# Fitting a minibinder to the helices of a phage glutaredoxin

A lone tryptophan, tucked between two cysteines in the sequence, marks one edge of a largely helical site on a glutaredoxin domain-containing protein from an unclassified Caudoviricetes phage. That protein was the target for an 82-residue minibinder.

Target sequence: MIQIYGIDDCRWCEKTKVLLDTAGKEYSYTQIEDANKQAFMDGFQLVYPDSPRTFPRVTVVVQDPEKFEPVVKLIGGFDEILEEVLHERV

Starting binder: MSLLENFLKLAIKLLERARRENGDDKEEELIEKFKELFRKDLKDALEFIRRLQRTVDDEEAEEIIEIIITLFERYIRKKKKN

Computed backbone of the complex, before any changes:
Amino acid sequence: MIQIYGIDDCRWCEKTKVLLDTAGKEYSYTQIEDANKQAFMDGFQLVYPDSPRTFPRVTVVVQDPEKFEPVVKLIGGFDEILEEVLHERV
Amino acid sequence: MSLLENFLKLAIKLLERARRENGDDKEEELIEKFKELFRKDLKDALEFIRRLQRTVDDEEAEEIIEIIITLFERYIRKKKKN
């Protein structure tokens, strides 16, 4: 399951949705309100310390057969999810 | 399916979507011309897309064409490193 985190007035967030729609990929889109952007990114960087504080942020939920819970893998932004689509990794 | 085939398929789908958003139903030949250029020289195909971008009036169509240009730029950059 592809998860997109975006903000209002975000050109690349919109392009990410267009890319995935056109490629026939299912995704969820969560818009982060301006008031919550810092708290969201603080929490996001606790899980992904090397992540930029930019939008969009894209993750994929993968089921690891060796783990009790699904794993959420960071993909990155638009450029990174595009690469995954081209290589058919999502 | 090869990476180049995936690229072509995605680019065609994006181009078809952009044409629908722009209301452009007269130029089905644009898709066939793009395929021809793509098979011969990716730089010529990219220039074709950049010229098309300059003729598009619709904002959504223009955004879609920018995605196509990004595809080309990333792919061509990788081939130059090889």
């Amino acid at each position: 399951m592809i998860q997109i985190y975006g903000i209002d007035d975000c050109r690349w967030c919109e392009k990410t949705k267009v890319l995935l729609d056109t490629a026939g990929k299912e995704y969820s889109y969560t818009q982060i309100e301006d008031a919550n952007k810092q708290a969201f990114m603080d929490g996001f960087q606790l899980v992904y310390p090397d992540s930029p504080r930019t939008f969009p942020r894209v993750t994929v939920v993968v089921q690891d057969p060796e783990k009790f819970e699904p794993v959420v893998k960071l993909i990155g932004g638009f450029d990174e999810i595009l690469e995954e689509v081209l290589h058919e990794r999502v | 399916m090869s990476l180049l085939e995936n690229f072509l398929k995605l680019a065609i789908k994006l181009l078809e979507r952009a044409r629908r958003e722009n209301g452009d139903d007269k130029e089905e030949e644009l898709i066939e011309k793009f395929k021809e250029l793509f098979r011969k020289d990716l730089k010529d195909a990219l220039e074709f897309i950049r010229r098309l971008q300059r003729t598009v009036d619709d904002e959504e169509a223009e955004e879609i064409i920018e995605i196509i240009i990004t595809l080309f730029e990333r792919y061509i950059r990788k081939k130059k490193k090889n």

Every structure and outcome here was computed, and none was confirmed by experiment.

At the start, helix 1 of the binder lay against the target's Leu19, Thr22, Ala23 and Leu86 to Glu88. Helix 4 met the target's Lys15 and Val18 and the stretch from Phe78 to Leu86. Each trial mutated the running best, beginning with this design.

## 1. Ile67 to Phe

When Ile67 was changed to Phe, binding was predicted to weaken. In binder helix 4, the isoleucine had packed against the target's Lys15, Val18 and Phe78. The variant had no reliable pose, so its contacts could not be read. Phenylalanine is also hydrophobic, but its rigid ring may have been too bulky here. The mutation was dropped.

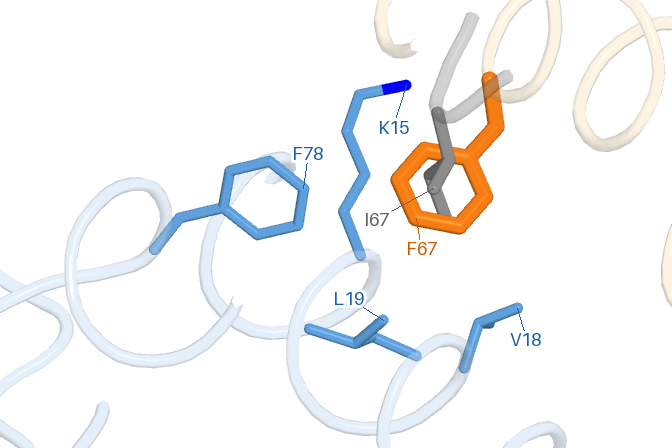
Binder Ile67 to Phe near target Lys15, Val18, Leu19 and Phe78, with the old side chain gray, the new one orange and the target's residues blue. Here and below, any dashes link polar atoms that lie close in one sampled model; a bond that most other predictions lack is treated as absent in the text.

## 2. Arg17 to Val and Glu66 to Arg

Introducing Arg17 to Val together with Glu66 to Arg gave a steep decline in predicted binding. Arg17, in helix 1, had hydrogen bonded to target Thr22, and Glu66, in helix 4, had formed a salt bridge with target Lys15. Valine's side chain cannot hydrogen bond, and arginine would repel a lysine. Either could explain why no dependable pose emerged, and both were discarded.

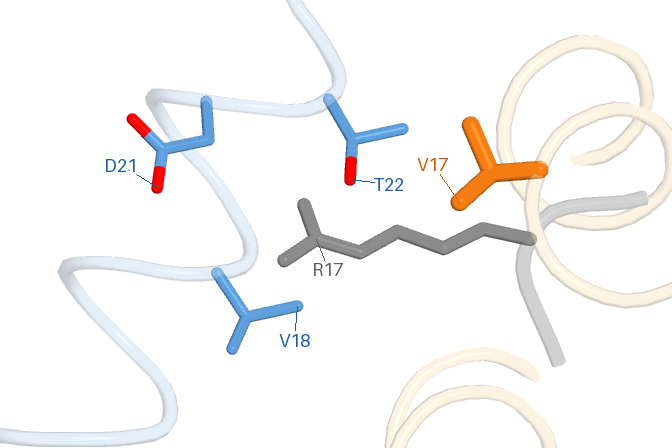
Binder Arg17 to Val beside target Val18, Asp21 and Thr22.

## 3. Asn6 to Leu

Carrying Asn6 to Leu, the binder was predicted to bind far more weakly than the running best. The helix 1 asparagine had hydrogen bonded to the target's Glu88 and the backbone of its Leu86. Leucine is similar in size but lacks the amide, which probably explains why the variant could not be placed with confidence. Asn6 stayed.

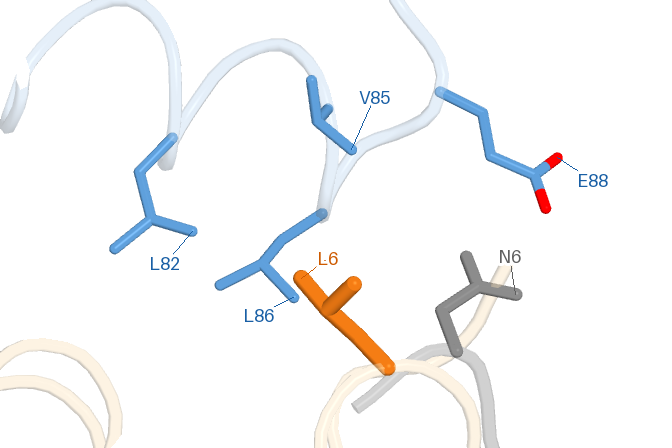
Binder Asn6 to Leu, overlaid on the earlier pose, near target Val85, Leu86 and Glu88.

## 4. Leu14 to Asn

With Leu14 changed to Asn, predicted binding weakened sharply, and the pose became uncertain. This helix 1 leucine had rested on target Thr22. Threonine offers a methyl group as well as a hydroxyl, so it can suit a nonpolar neighbour. An amide may have covered it poorly or unsettled the binder's own packing. Leucine was retained.

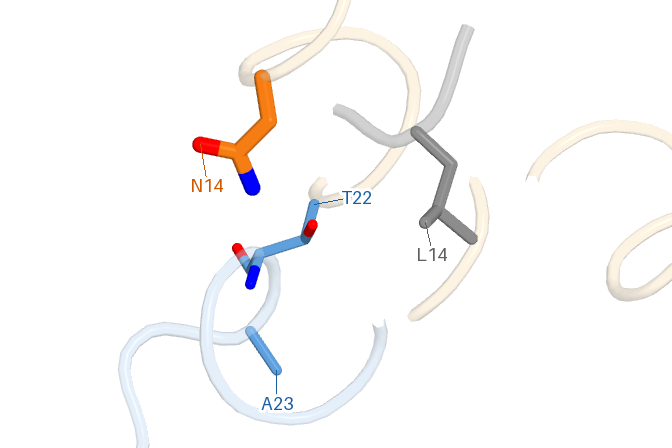
Binder Leu14 to Asn, overlaid on the earlier pose, beside target Thr22 and Ala23.

## 5. Arg74 to Gln

Introducing Arg74 to Gln brought a large fall in modelled binding, with no trustworthy pose. From helix 4, the arginine had formed salt bridges with the target's Asp79 and Glu83. Glutamine is shorter and neutral, so the result suggested that this acidic patch needed a long, positive partner. The running best stood.

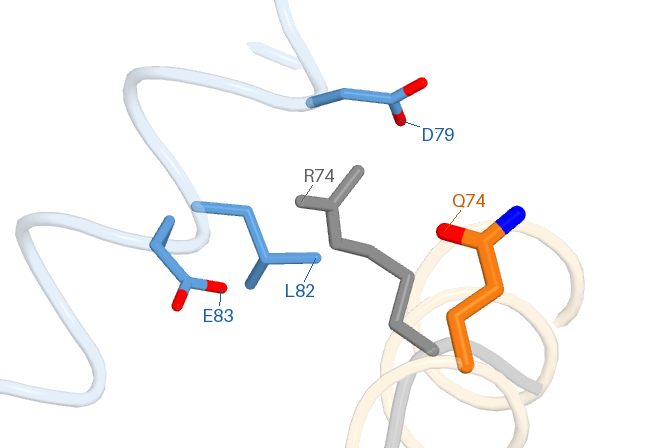
Binder Arg74 to Gln, overlaid on the earlier pose, facing target Asp79, Leu82 and Glu83.

## 6. Glu63 to Ile

Carrying Glu63 to Ile, the binder improved on the running best in predicted binding. The helix 4 glutamate had only grazed target Lys15. Isoleucine packed against that lysine, while binder Ile67 gained contact with target Leu19. Lysine has a hydrocarbon stem beneath its charged tip, and covering that stem plausibly produced the gain. This variant became the running best.

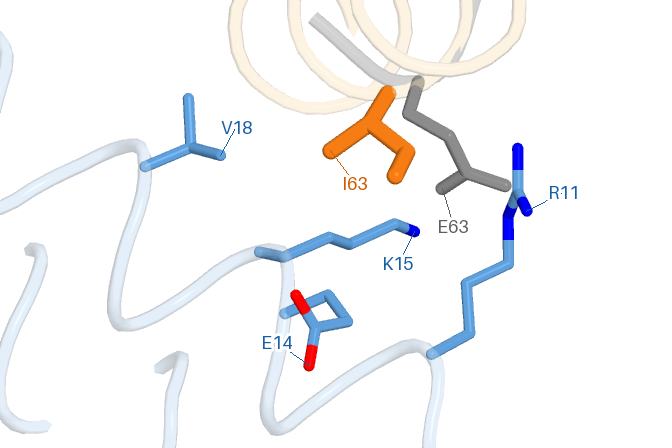
Binder Glu63 to Ile among target Arg11, Glu14, Lys15 and Val18.

## 7. Asn6 to Asp

When Asn6 was changed to Asp, binding was expected to weaken. The hydrogen bonds to target Leu86 and Glu88 disappeared, and a negative charge now sat close to Glu88. Aspartate has asparagine's shape but, like leucine, no side-chain donor, which pointed to hydrogen-bond donation as the job of this position. Binder Arg17 gained packing on target Thr22, but the variant was set aside.

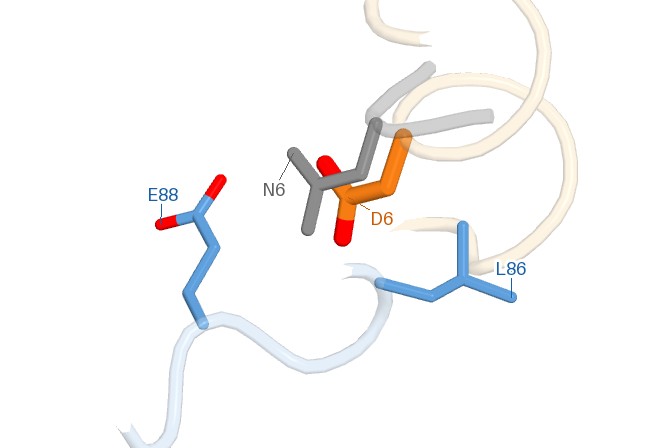
Binder Asn6 to Asp next to target Leu86 and Glu88.

## 8. Ile67 to His

Introducing Ile67 to His produced a marked drop in predicted binding and left the pose unresolved. The isoleucine had been nestled among the target's Lys15, Val18, Leu19 and Phe78. Histidine, like phenylalanine, brought a flat ring, and it added polar nitrogens that this oily patch was probably unable to satisfy. It was not kept.

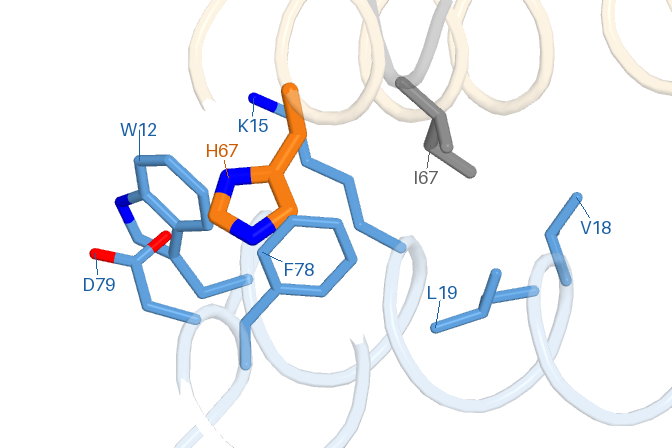
Binder Ile67 to His, overlaid on the earlier pose, near target Lys15, Val18, Leu19 and Phe78.

## 9. Glu60 to Met

Carrying Glu60 to Met, the binder was modelled as binding better than the running best. The glutamate, early in helix 4, had made no lasting contact, whereas the flexible, nonpolar methionine reached target Val18. Binder Arg17 also packed on target Thr22, although binder Asn6 lost its hydrogen bond to target Glu88. The added hydrophobic contact may have outweighed that loss. Met60 was carried forward.

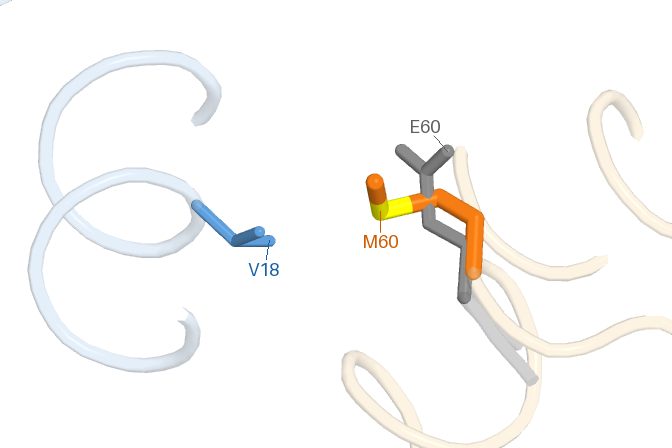
Binder Glu60 to Met near target Val18.

## 10. Glu59 to Pro and Ile67 to Arg

When Glu59 became Pro and Ile67 became Arg, predicted binding weakened greatly, and no convincing pose was found. Glu59, in helix 4, had formed a salt bridge with target Arg11, which proline cannot do. Arginine at 67 would bring bulk and positive charge into the hydrophobic patch beside target Lys15. The two effects could not be separated, and neither mutation was kept.

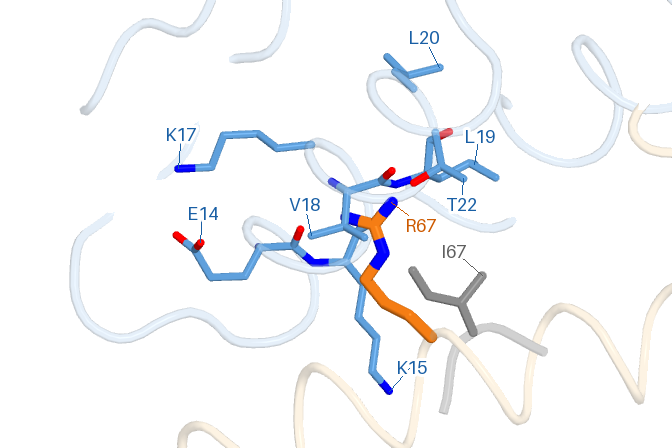
Binder Ile67 to Arg, overlaid on the earlier pose, near target Lys15, Val18 and Leu19.

## 11. Glu66 to Gln

Introducing Glu66 to Gln led to a decline in computed binding. The glutamate had by now been forming salt bridges with both Arg11 and Lys15 of the target. Glutamine still packed on Lys15 and hydrogen bonded to it, but the ionic pairing was gone. Since the side chains are nearly identical in shape, the charge seemed to be what mattered. Glu66 remained.

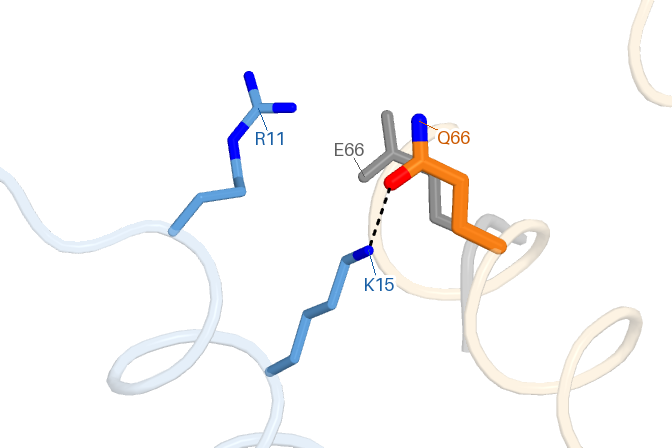
Binder Glu66 to Gln facing target Arg11 and Lys15.

## 12. Ile63 to Glu

Carrying Ile63 to Glu, the binder fell far below the running best in predicted binding. The restored glutamate formed a salt bridge with target Lys15, in place of isoleucine's packing on Lys15 and Val18. Along helix 4, Glu59 lost target Arg11, Thr70 lost target Phe78, and Arg74 lost target Glu83. Nonpolar packing at 63 apparently helped seat the whole helix, and a new ion pair was a poor substitute. Ile63 was retained.

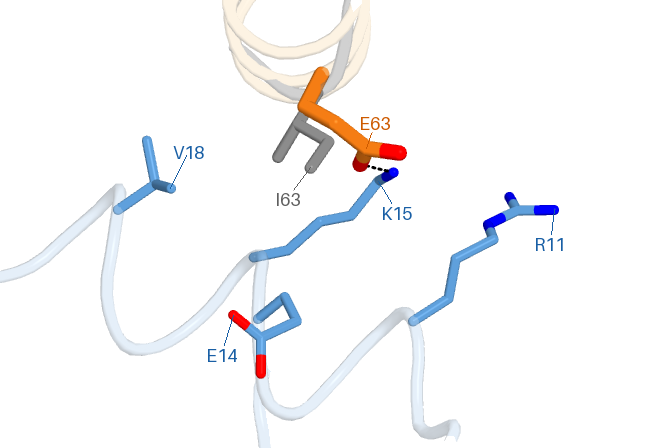
Binder Ile63 to Glu among target Arg11, Glu14, Lys15 and Val18.

## 13. Glu59 to Asp and Ile67 to Val

When Glu59 became Asp and Ile67 became Val, binding was predicted to improve. Each side chain was shortened by one carbon. Asp59 gave up the salt bridge to target Arg11, and Val67 held the target's Lys15 and Val18 but no longer Leu19 or Phe78.

Elsewhere, binder Ile63 gained packing on the target's Arg11 and Glu14, and binder Asn6 recovered its hydrogen bond to target Glu88. Packing was lost between binder Leu10 and target Leu19, binder Arg17 and target Thr22, and binder Met60 and target Val18. The helices may have settled into a better fit, but neither mutation could be credited alone. Both entered the running best.

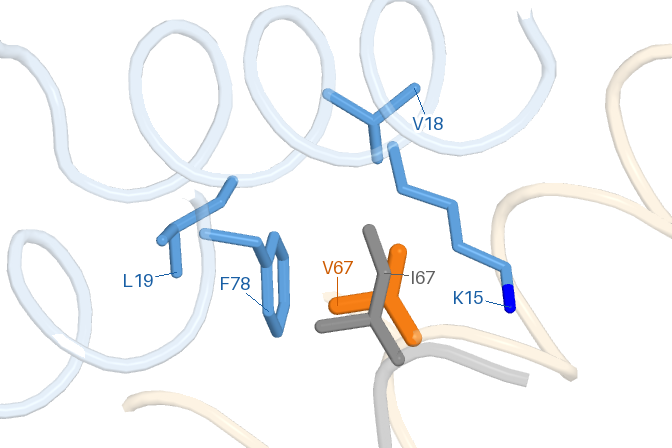
Binder Ile67 to Val near target Lys15, Val18, Leu19 and Phe78.

## 14. Glu27 to Ala and Lys78 to Asp

Introducing Glu27 to Ala along with Lys78 to Asp lowered predicted binding. Position 27, in a binder loop, had no stable target contact with either side chain. In helix 4, Lys78 had paired with target Glu83, and the short, negative aspartate found no partner. That lost salt bridge was the likelier cause, though it was not tested alone. Both mutations were dropped.

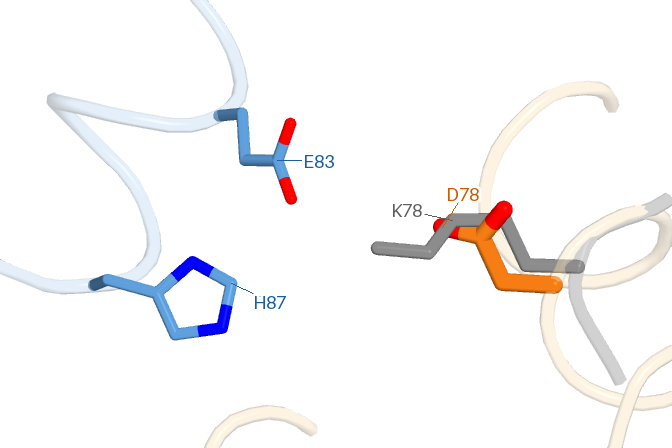
Binder Lys78 to Asp near target Glu83 and His87.

## 15. Asn6 to Tyr

Carrying Asn6 to Tyr, the binder was expected to bind much less well than the running best. Tyrosine traded the asparagine's hydrogen bonds for packing on the target's Leu19, Thr22, Ala23, Val85 and Leu86, and the pose shifted. Binder Leu3, Leu10 and Leu14 came away from target His87, Ala23 and Thr22, respectively. Binder Leu10 and Lys13 now met target Thr22, and binder Glu62 paired with target Arg11. The ring seemed to win its contacts by displacing helix 1, and Asn6 was kept.

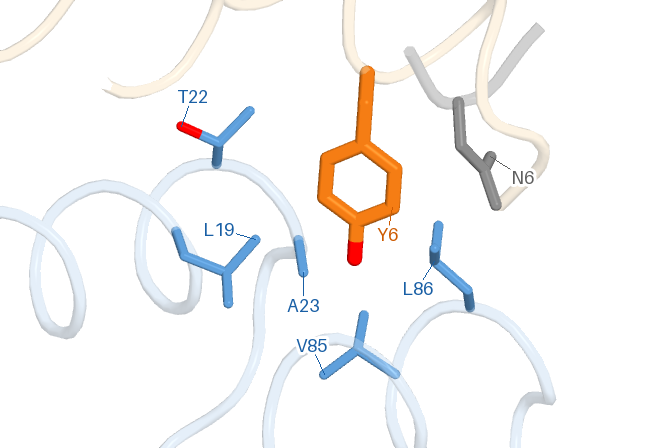
Binder Asn6 to Tyr, with the old binder overlaid on the new pose, near target Leu19, Thr22, Ala23, Val85 and Leu86.

## 16. Leu10 to Tyr

With Leu10 changed to Tyr, modelled binding weakened severely, and the binder had no clear placement. The leucine had packed on target Ala23 from the middle of helix 1. Alanine's small side chain lets a partner approach closely, which probably left little room for a large ring with a polar tip. The running best was unchanged.

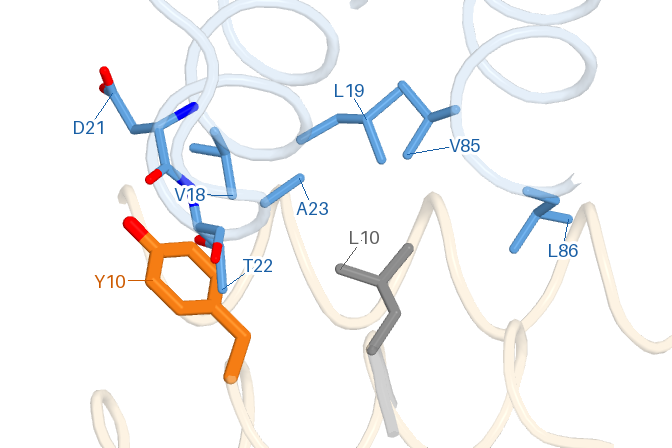
Binder Leu10 to Tyr, overlaid on the earlier pose, near target Leu19, Thr22, Ala23 and Leu86.

## 17. Met1 to Arg

Introducing Met1 to Arg gave no real shift in predicted binding. Both side chains merely brushed target Glu88 from the binder's amino terminus. Opposite charges were available, but a chain end was perhaps too mobile to hold them together. Met1 stayed.

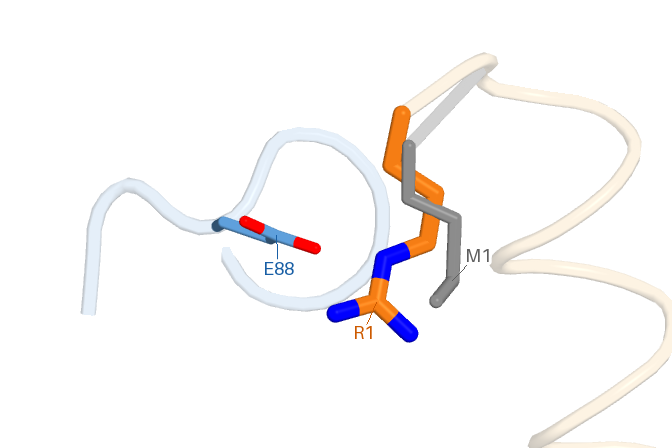
Binder Met1 to Arg near target Glu88.

## 18. Tyr75 to Phe

Carrying Tyr75 to Phe, the binder about matched the running best in predicted binding. Although position 75 lay in helix 4, neither ring made sustained contact with the target, so removing the hydroxyl presumably changed little at the interface. The mutation was not adopted.

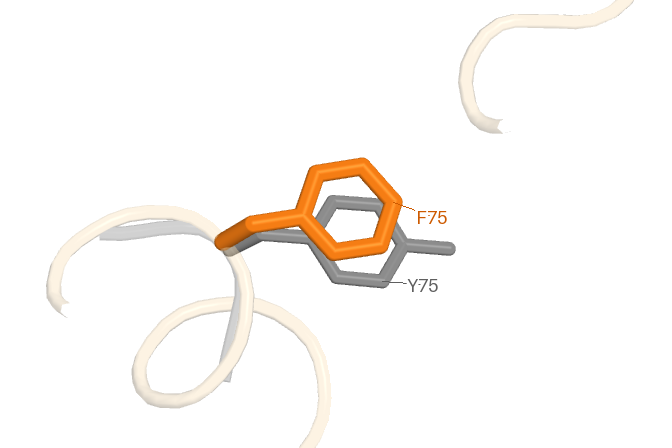
Binder Tyr75 to Phe, with no target residue close enough to be drawn.

## 19. Glu62 to Asp

When Glu62 was changed to Asp, binding was predicted to stay about the same. The helix 4 glutamate had scarcely reached target Arg11, while aspartate formed a salt bridge with it. The contacts did not explain why this brought no gain, though ion pairs exposed to water often contribute little. Glu62 was retained.

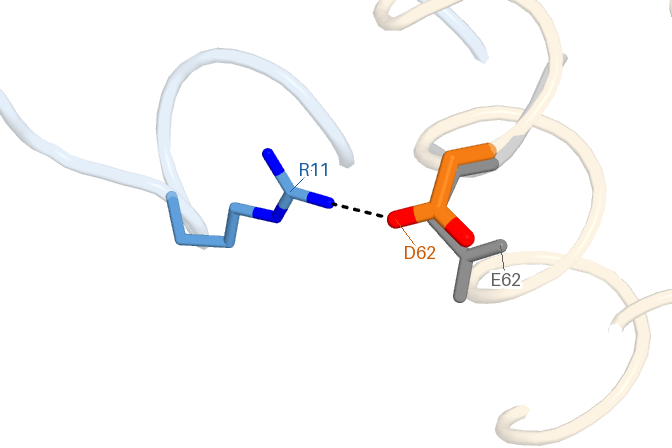
Binder Glu62 to Asp beside target Arg11.

## What the target wants from a binder

The best design overall came from trial 13 and carried Glu59 to Asp, Glu60 to Met, Glu63 to Ile and Ile67 to Val. Its interface was modelled with confidence, and its predicted binding was far better than that of the starting design.

Final binder: MSLLENFLKLAIKLLERARRENGDDKEEELIEKFKELFRKDLKDALEFIRRLQRTVDDDMAEIIIEVIITLFERYIRKKKKN

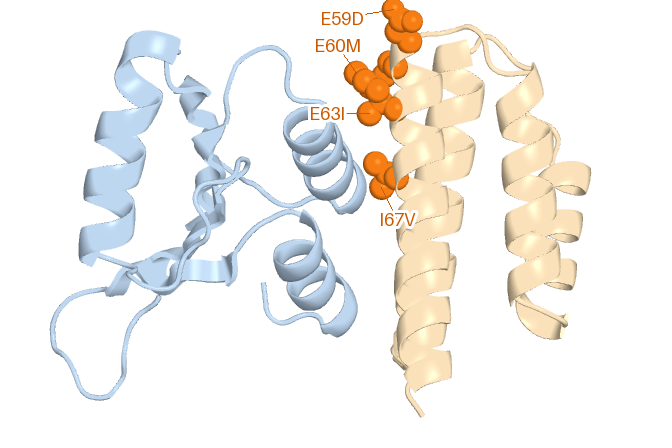
The final complex, with the target pale blue, the binder pale orange and the side chains that differ from the start as orange spheres.

On helix 4, the predictions favored aliphatic side chains over the target's Val18 and the stem of its Lys15, supplied by binder Ile63, Ile64 and Val67. Methionine was preferred to glutamate at 60, although its contact did not persist. Binder Thr70 covered the target's Trp12 and Phe78, and binder Leu71 met target Leu82, but neither was varied. Around this packing, the predictions favored complementary charges: an acid at 66 for the target's Arg11 and Lys15, arginine at 74 for its Asp79, and probably lysine at 78 for its Glu83.

On helix 1, they favored a small amide at 6, able to hydrogen bond to target Glu88 and the backbone of Leu86, and leucines at 10 and 14 against target Ala23 and Thr22. Binder Arg17 also hydrogen bonded to Thr22, but was never changed alone.

The predictions argued against rings at 6, 10 and 67, a leucine or an acid at 6, an amide at 14, glutamate at 63, and neutralizing 66 or 74. Adding charge pairs at the rim earned little; close nonpolar packing, flanked by well-placed polar partners, was what they favored.